Substitutions in a minibinder against a bacterial TonB family protein

The target is a bacterial TonB family protein. Its site comprises a strand available for backbone pairing, a long loop rich in aromatic and other nonpolar residues, and a neighboring aromatic patch.

Target sequence: MTSSDDGRPIPYAQVRVMGDSISDWTDDAGAYRLEGLTRGPWRIRVVHPGHDSLDLRVVVPGDRAVRLDVTLAARPGPSVDALSDFEPFQVAYTLPALLNPAEVSHMIQQQYPAELAARGIGGEAVLRLWLDERGRVVRSLLSASSGQAALDSIALSISEQMRFRPAKNRDQMVRVIVRIPVLFTVPDSVRRAGRPGPPG

Starting sequence of the 79-residue binder: MIRLIFRVPAKGNGVDFGFYALNELKKQYPDLIITGMMDDMVDKIFEIEVEVKAEKEERLNIKNQFFEFFRKAYKKASQ

Folding the sequences together gives this model.
């Protein structure tokens, strides 16, 4: 989904099926997916605060996904300073951020089982981490498996060494949950050499 | 009490617009409380879990009100 003014993606647009509860939000790339539509004609409404709403008709074939690329016209209106408009009503929130990504990447590489790496077997473990007000990981659970129990176990172990900038609501550090990926990809040194790297 | 999860983009001002929308919604539902928050770094979504004193049939209306307040905040930011 893109803006007619500049061709850029439109995030946070709501795409909803008229007469139904099926909806989705566009992501950072302006992409969306509506699931659960049966074969036949449907009416879809697209709503975004900075653009005119758009009503569309689509025919679902029933046996495959249908790609519908949508362009919204920018809504004309007076321009205002977004920051000044929100100061009386704004709740400022700062997201947590991983502080030691290089150290975490190094631990992943060192603990990656050599037999899996040599076979080109990797994956993505997704973790759910409870962060305290200091950005410390106080609990970890596997949210989605990498497909390999050994990799999942390593990801959980590594999460104990993750350090985060705490989440902040205005001036208060707050507890938050993060859902974060741990990627296991074959390192270039293993792929190029076909052998384990030197110790240290 | 019914449990609702609001999902907003975890990028730009999306989280701020989400909290603005909750503050407006709380004016209509004073018993609204936040019961959890999650930063989904995989799907780039921020989730806000709430409990609201309302009937089950009001779920869609409450979600639509949240979106309207969210859209209002975005519209003001874009003017």
């Amino acid at each position: 989904m893109t803006s007619s003014d500049d061709g850029r993606p439109i995030p946070y647009a709501q795409v909803r099926v008229m007469g139904d509860s099926i909806s989705d939000w566009t992501d950072d790339a302006g992409a969306y997916r509506l699931e659960g539509l049966t074969r036949g004609p449907w009416r879809i409404r697209v709503v975004h605060p900075g653009h005119d709403s758009l009503d569309l008709r689509v025919v679902v074939p029933g046996d495959r996904a249908v790609r519908l690329d949508v362009t919204l016209a920018a809504r004309p209106g007076p321009s205002v300073d977004a920051l000044s408009d929100f100061e009386p009503f704004q709740v400022a929130y700062t997201l947590p951020a991983l502080l030691n990504p290089a150290e975490v990447s190094h631990m992943i590489q060192q603990q990656y089982p050599a037999e899996l790496a040599a076979r080109g077997i990797g994956g993505e473990a997704v973790l759910r981490l409870w962060l305290d007000e200091r950005g410390r990981v106080v609990r970890s659970l596997l949210s989605a498996s990498s497909g390999q129990a050994a990799l999942d176990s390593i990801a959980l172990s590594i999460s104990e060494q993750m350090r985060f900038r705490p989440a902040k609501n205005r001036d208060q550090m707050v507890r938050v949950i993060v859902r974060i990926p741990v990627l296991f990809t074959v390192p270039d040194s293993v792929r190029r050499a076909g052998r384990p790297g030197p110790p240290g | 009490m019914i449990r609702l999860i609001f999902r907003v983009p975890a990028k730009g001002n999306g989280v701020d617009f989400g909290f603005y929308a909750l503050n407006e919604l709380k004016k209509q539902y004073p018993d609204l409380i936040i019961t959890g928050m999650m930063d989904d770094m995989v799907d780039k979504i921020f989730e806000i879990e709430v409990e609201v004193k309302a009937e089950k049939e009001e779920r869609l209306n409450i979600k639509n009100q949240f979106f309207e307040f969210f859209r209002k905040a975005y519209k003001k930011a874009s003017q």

Every structure and every effect on binding reported here comes from computation, not from experiment.

Initially, the binder's second strand pairs with target I177 and R179, and its first helix lies against target F89 and Y93. Its second helix reaches target Y12, W25, P49 and F86. Each mutant carries substitutions in the binder and is compared with the parent sequence, meaning the best design at that point.

1. The substitutions are M to F at position 38, M to K at 41, R to Y at 71 and K to Y at 76. The mutant is predicted to bind far more weakly than the parent sequence. No reliable complex emerges, so only the old contacts offer clues. Binder M41 sits against target P96, V178 and I180, a nonpolar patch that may accommodate a charged lysine poorly, although the other substitutions could also contribute.

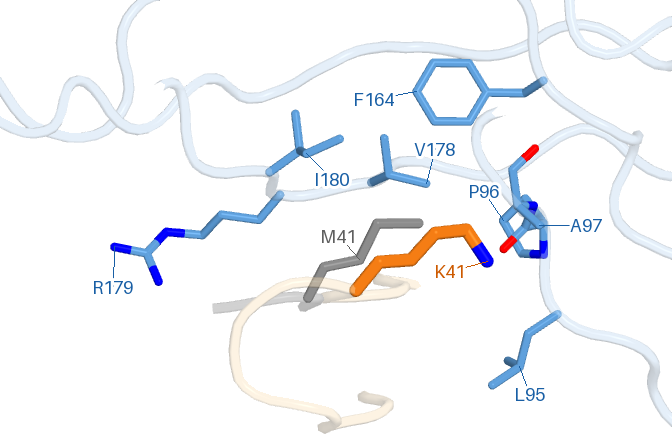
M to K at binder position 41 near target P96, V178 and I180, with the old side chain gray, the new one orange and target residues blue. The close-ups each come from a single predicted structure, whose polar contacts are dashed; some don't hold up in repeat predictions, and the text doesn't count them.

2. This mutant carries K to E at position 11, F to V at 19, D to Y at 39 and F to L at 46. Predicted binding is about level with the parent sequence, which is retained. In a shifted pose, binder Y39 keeps the strand pairing and adds packing against target L95 and V178. The smaller binder residues at 19 and 46 both lose target Y93, with position 19 meeting target V91 instead. Gains and losses plausibly cancel.

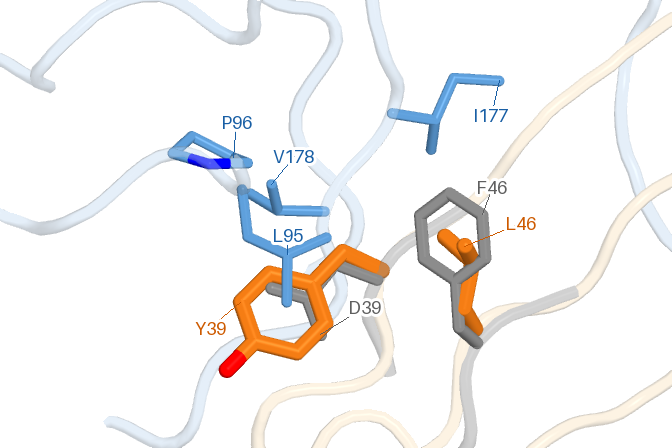
D to Y at binder position 39 and F to L at 46, with target L95, P96 and V178.

3. Combining F to I at position 19, D to K at 39, V to F at 42 and F to W at 46 pushes predicted binding sharply downward. The binder cannot be placed with confidence. In the parent sequence, V42 fits against target V126, I180 and P181, and F46 against target Y93 and L95, so larger rings may crowd both sites.

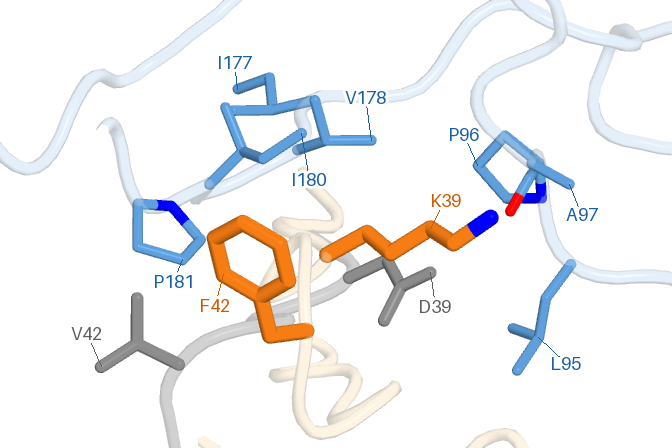
D to K at binder position 39 and V to F at 42, with target P96, I180 and P181.

4. With P to N at position 9, K to Q at 11, D to N at 43 and A to Q at 73, affinity is estimated to be far below that of the parent sequence. The new contacts are uncertain. Binder P9 originally rests on target Y12, and binder D43 forms a salt bridge with target R179. Losing the rigid ring and the negative charge could weaken both contacts.

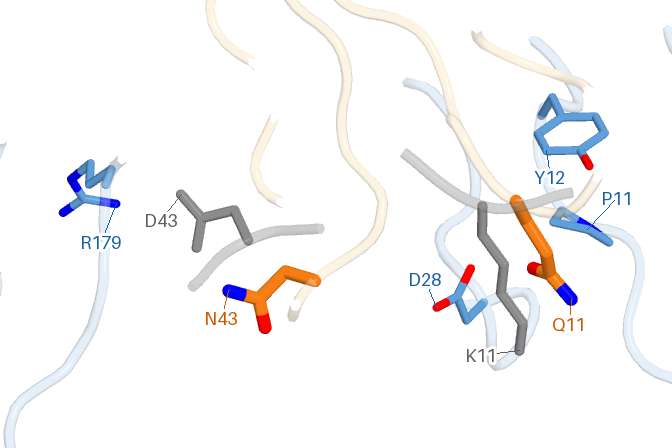
D to N at binder position 43 and K to Q at 11, with target Y12, D28 and R179.

5. Together, P to A at position 9, A to V at 10, V to L at 15 and D to E at 40 are predicted to make the design bind much worse. No dependable pose results. Although chemically mild, the substitutions lengthen the side chains facing target Y93 (binder position 15) and target R179 (binder position 40), which suggests that fit matters as well as residue class.

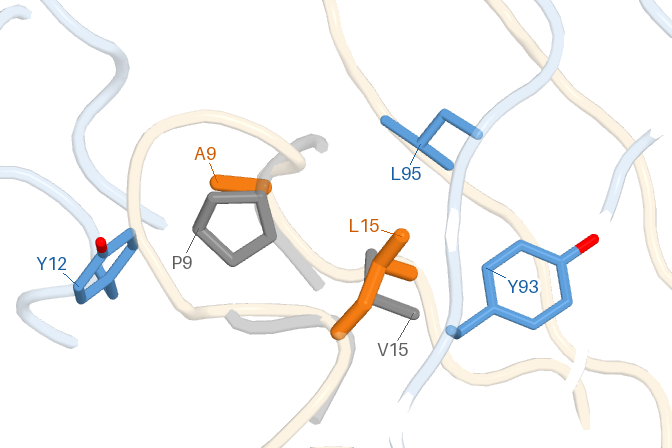
V to L at binder position 15 and P to A at 9, with target Y12, Y93 and L95.

6. With V to A at position 15, D to Y at 40, R to W at 71 and Y to W at 74, the modelled association deteriorates severely. The geometry of the complex is unresolved. Tyrosine cannot reproduce the salt bridge from binder D40 to target R179, and the tryptophans may be too bulky where the second helix meets target Y12, H48 and P49.

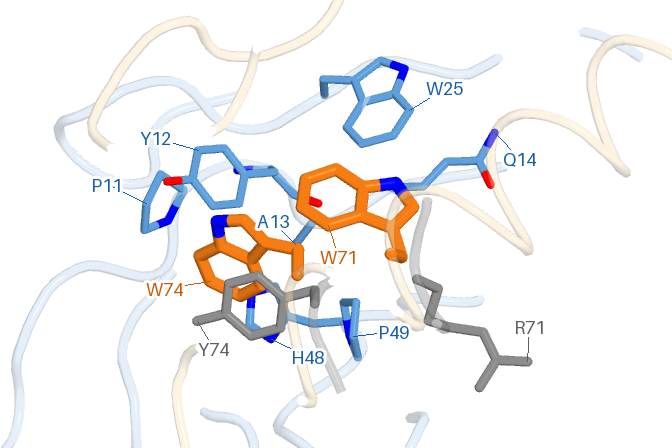
Y to W at binder position 74 and R to W at 71, with target Y12, W25, H48 and P49.

7. The mutant with F to Y at position 46, F to P at 70 and R to F at 71 is predicted to bind far more weakly than the parent sequence. Its placement is unreliable. Proline removes the binder ring that contacts target Y12 and, lacking a backbone NH, probably disturbs the second helix as well.

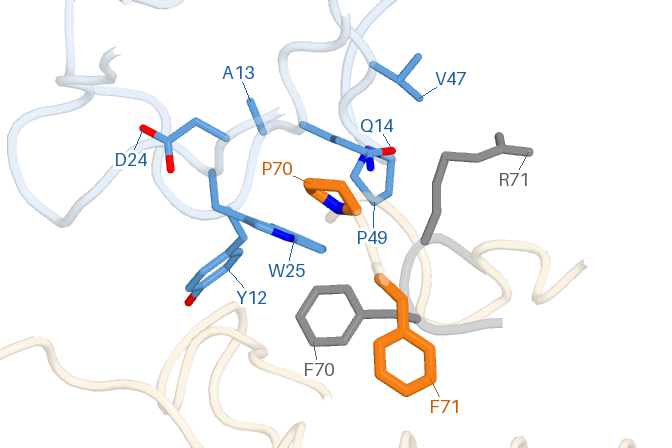
R to F at binder position 71 and F to P at 70, with target Y12, W25 and P49.

8. Here the substitutions are K to R at position 11, F to I at 19 and D to E at 40. Computed binding is far down on the parent sequence, with no well-defined complex. Isoleucine removes an aromatic partner of target Y93, while glutamate keeps the charge facing target R179 but alters its reach. The old contacts do not readily explain so large a loss.

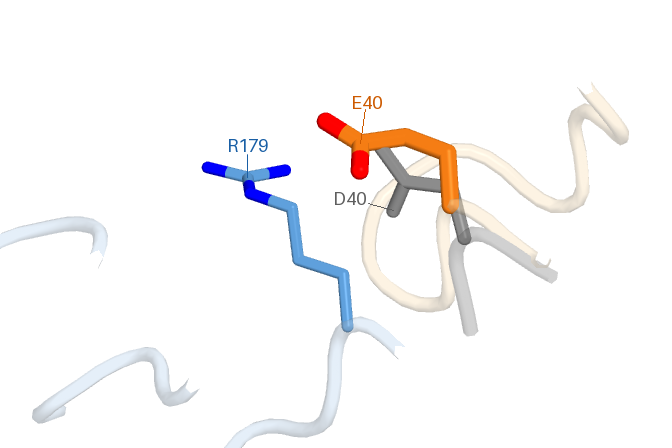
D to E at binder position 40, with target R179.

9. Introducing D to Y at position 39, M to E at 41, R to F at 71 and A to P at 77 drives predicted binding steeply downward. The resulting pose is not trustworthy. Binder Y39 is tolerated in mutant 2, so likelier causes include the proline in a helix and, as in mutant 1, a charge facing target P96, V178 and I180.

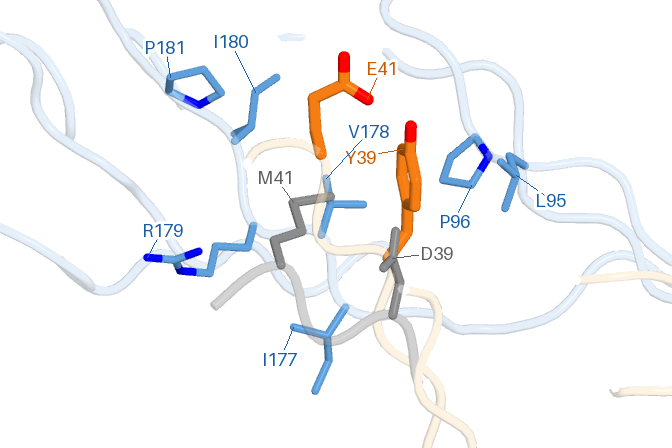
D to Y at binder position 39 and M to E at 41, with target P96, V178 and I180.

10. For P to T at position 9, G to V at 12, M to I at 38 and A to F at 73, estimated affinity is much lower than that of the parent sequence. No new contacts can be assigned. Binder P9 and M38 originally touch target Y12 and I177, respectively. Binder G12 has no stable contact, but valine there could restrict the shape of its loop.

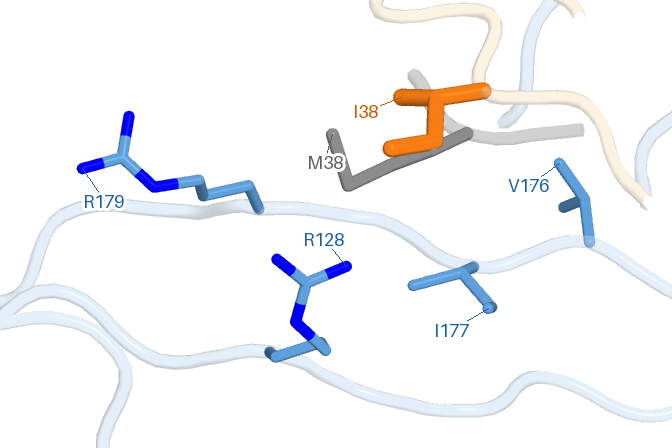
M to I at binder position 38, with target R128, I177 and R179.

11. The set A to W at position 10, F to V at 19 and A to L at 77 is expected to make the design bind much worse. It yields no credible pose. Valine at 19 is tolerated in mutant 2, which points tentatively to the other substitutions. Binder A10 only grazes target L95, and tryptophan may not fit there.

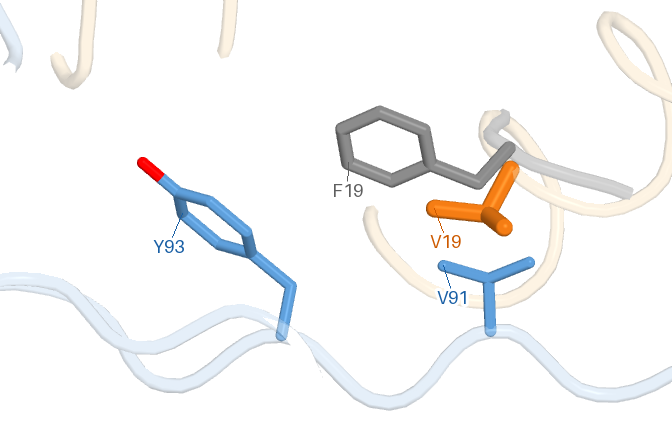
F to V at binder position 19, with target V91 and Y93.

12. With F to Y at position 17, M to F at 38 and D to I at 43, the modelled association seems to hold, and the parent sequence is kept. Binder I43 gives up the salt bridge to target R179, but binder F38 now lies against that arginine as well as target I177. Binder Y17 makes no lasting contact. The pose shifts, adding a backbone hydrogen bond from binder T35 to target R175 while losing some packing on target Y93, P96 and I180. These effects may offset one another.

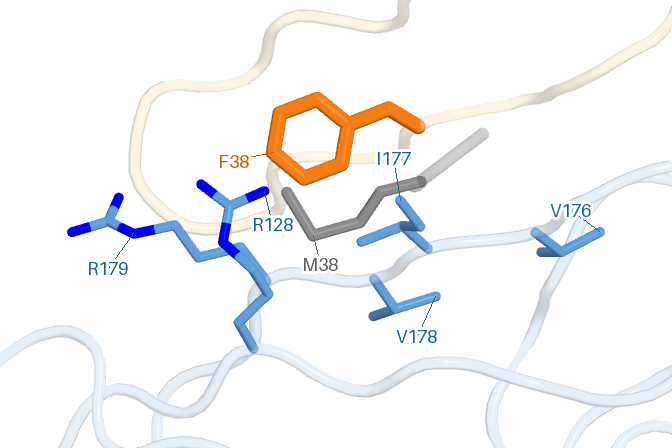
M to F at binder position 38, with target R128, I177 and R179.

13. The substitutions are M to Q at position 37, L to E at 60 and K to L at 72. The mutant is predicted to bind far more tightly and becomes the parent sequence. Binder Q37 keeps the backbone pairing with target I177 and replaces methionine's packing on target Y93 with a hydrogen bond. Binder L72 reaches the nonpolar target L83, whereas lysine had no steady partner. Binder position 60 has no stable target contact before or after. Either new interaction could underlie the gain, but neither is tested alone.

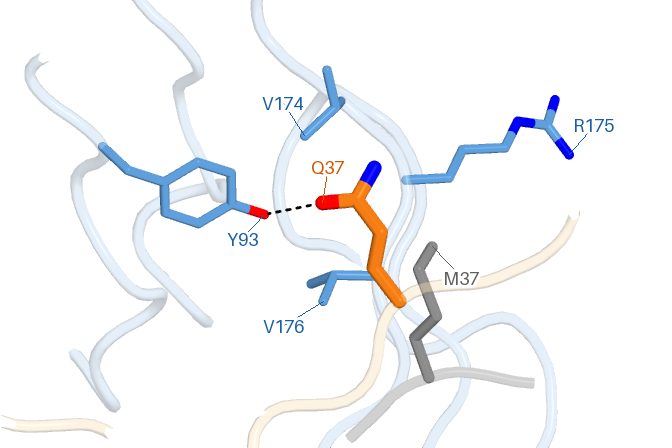
M to Q at binder position 37, with target Y93, V174 and V176.

14. This mutant adds A to R at position 10, Y to A at 20, D to H at 39 and N to D at 64. Predicted binding is essentially flat, and the parent sequence stands. Binder R10 hydrogen bonds to the backbone of target P96, and binder H39 to target Y93. However, binder position 20 loses target F86, binder F46 loses target L95, and binder Y74 loses a hydrogen bond to target D28. The new bonds appear only to compensate.

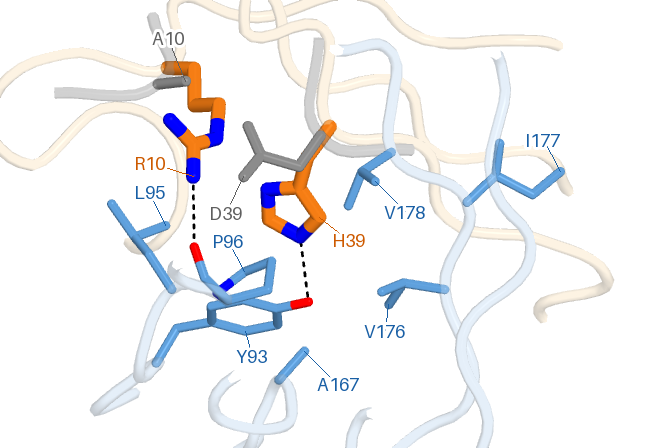
D to H at binder position 39 and A to R at 10, with target Y93, L95, P96 and V176.

15. Combining D to S at position 16, Y to D at 20, D to A at 39 and M to Y at 41 pushes predicted binding upward, and all four substitutions are kept. Binder S16 hydrogen bonds to the backbone of target V91 as well as Y93. Binder D20 trades aromatic packing for hydrogen bonds to the backbone of target F89, Q90 and V91, suggesting that short polar groups suit this loop. Binder A39 loses side-chain packing but preserves the strand pairing. Binder Y41 still covers target V178 and I180 and adds a hydrogen bond to the backbone of target P96. The individual contributions cannot be separated.

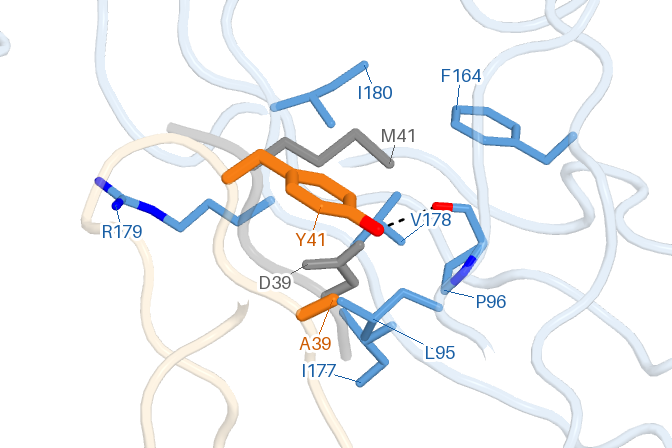
M to Y at binder position 41 and D to A at 39, with target P96, I177, V178 and I180.

The best design overall is mutant 15, which includes the substitutions of mutant 13 and is predicted to bind far better than the starting sequence, with a confidently modelled interface.

Final sequence: MIRLIFRVPAKGNGVSFGFDALNELKKQYPDLIITGQMADYVDKIFEIEVEVKAEKEERENIKNQFFEFFRLAYKKASQ

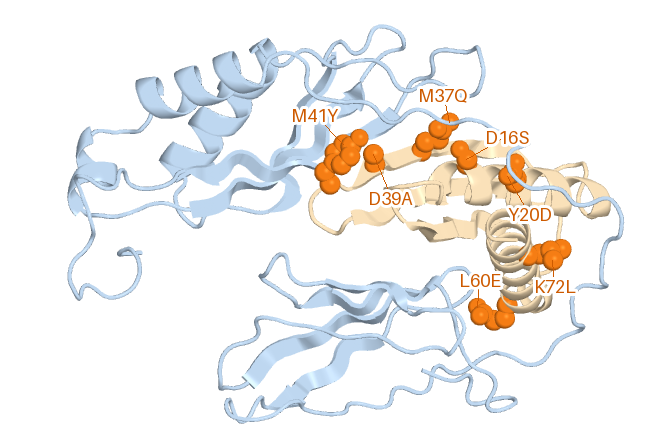
The final complex, with the target pale blue, the binder pale orange and side chains that differ from the start as orange spheres.

The predictions favor a binder whose positions 37, 39 and 41 pair through their backbones with target I177 and R179. The side chain at 39 can vary. The best design has glutamine at 37 for target Y93, an uncharged aromatic at 41 for target V178 and I180, and a compact valine at 42. Binder aspartates at 40 and 43 engage target R179, although the latter is replaceable in at least one context.

Along the target's long loop, the favored pattern is short hydrogen-bonding side chains at binder positions 16 and 20, nonpolar ones at 15, 19 and 46 around target Y93, and leucine at 72 near target L83 and F86. Binder P9 and Y74 cover target Y12. With the caution that every mutant combines several substitutions, the predictions argue against a charge at binder position 41, prolines in the second helix, replacement of binder P9 or D40, and added bulk at 42 and 46.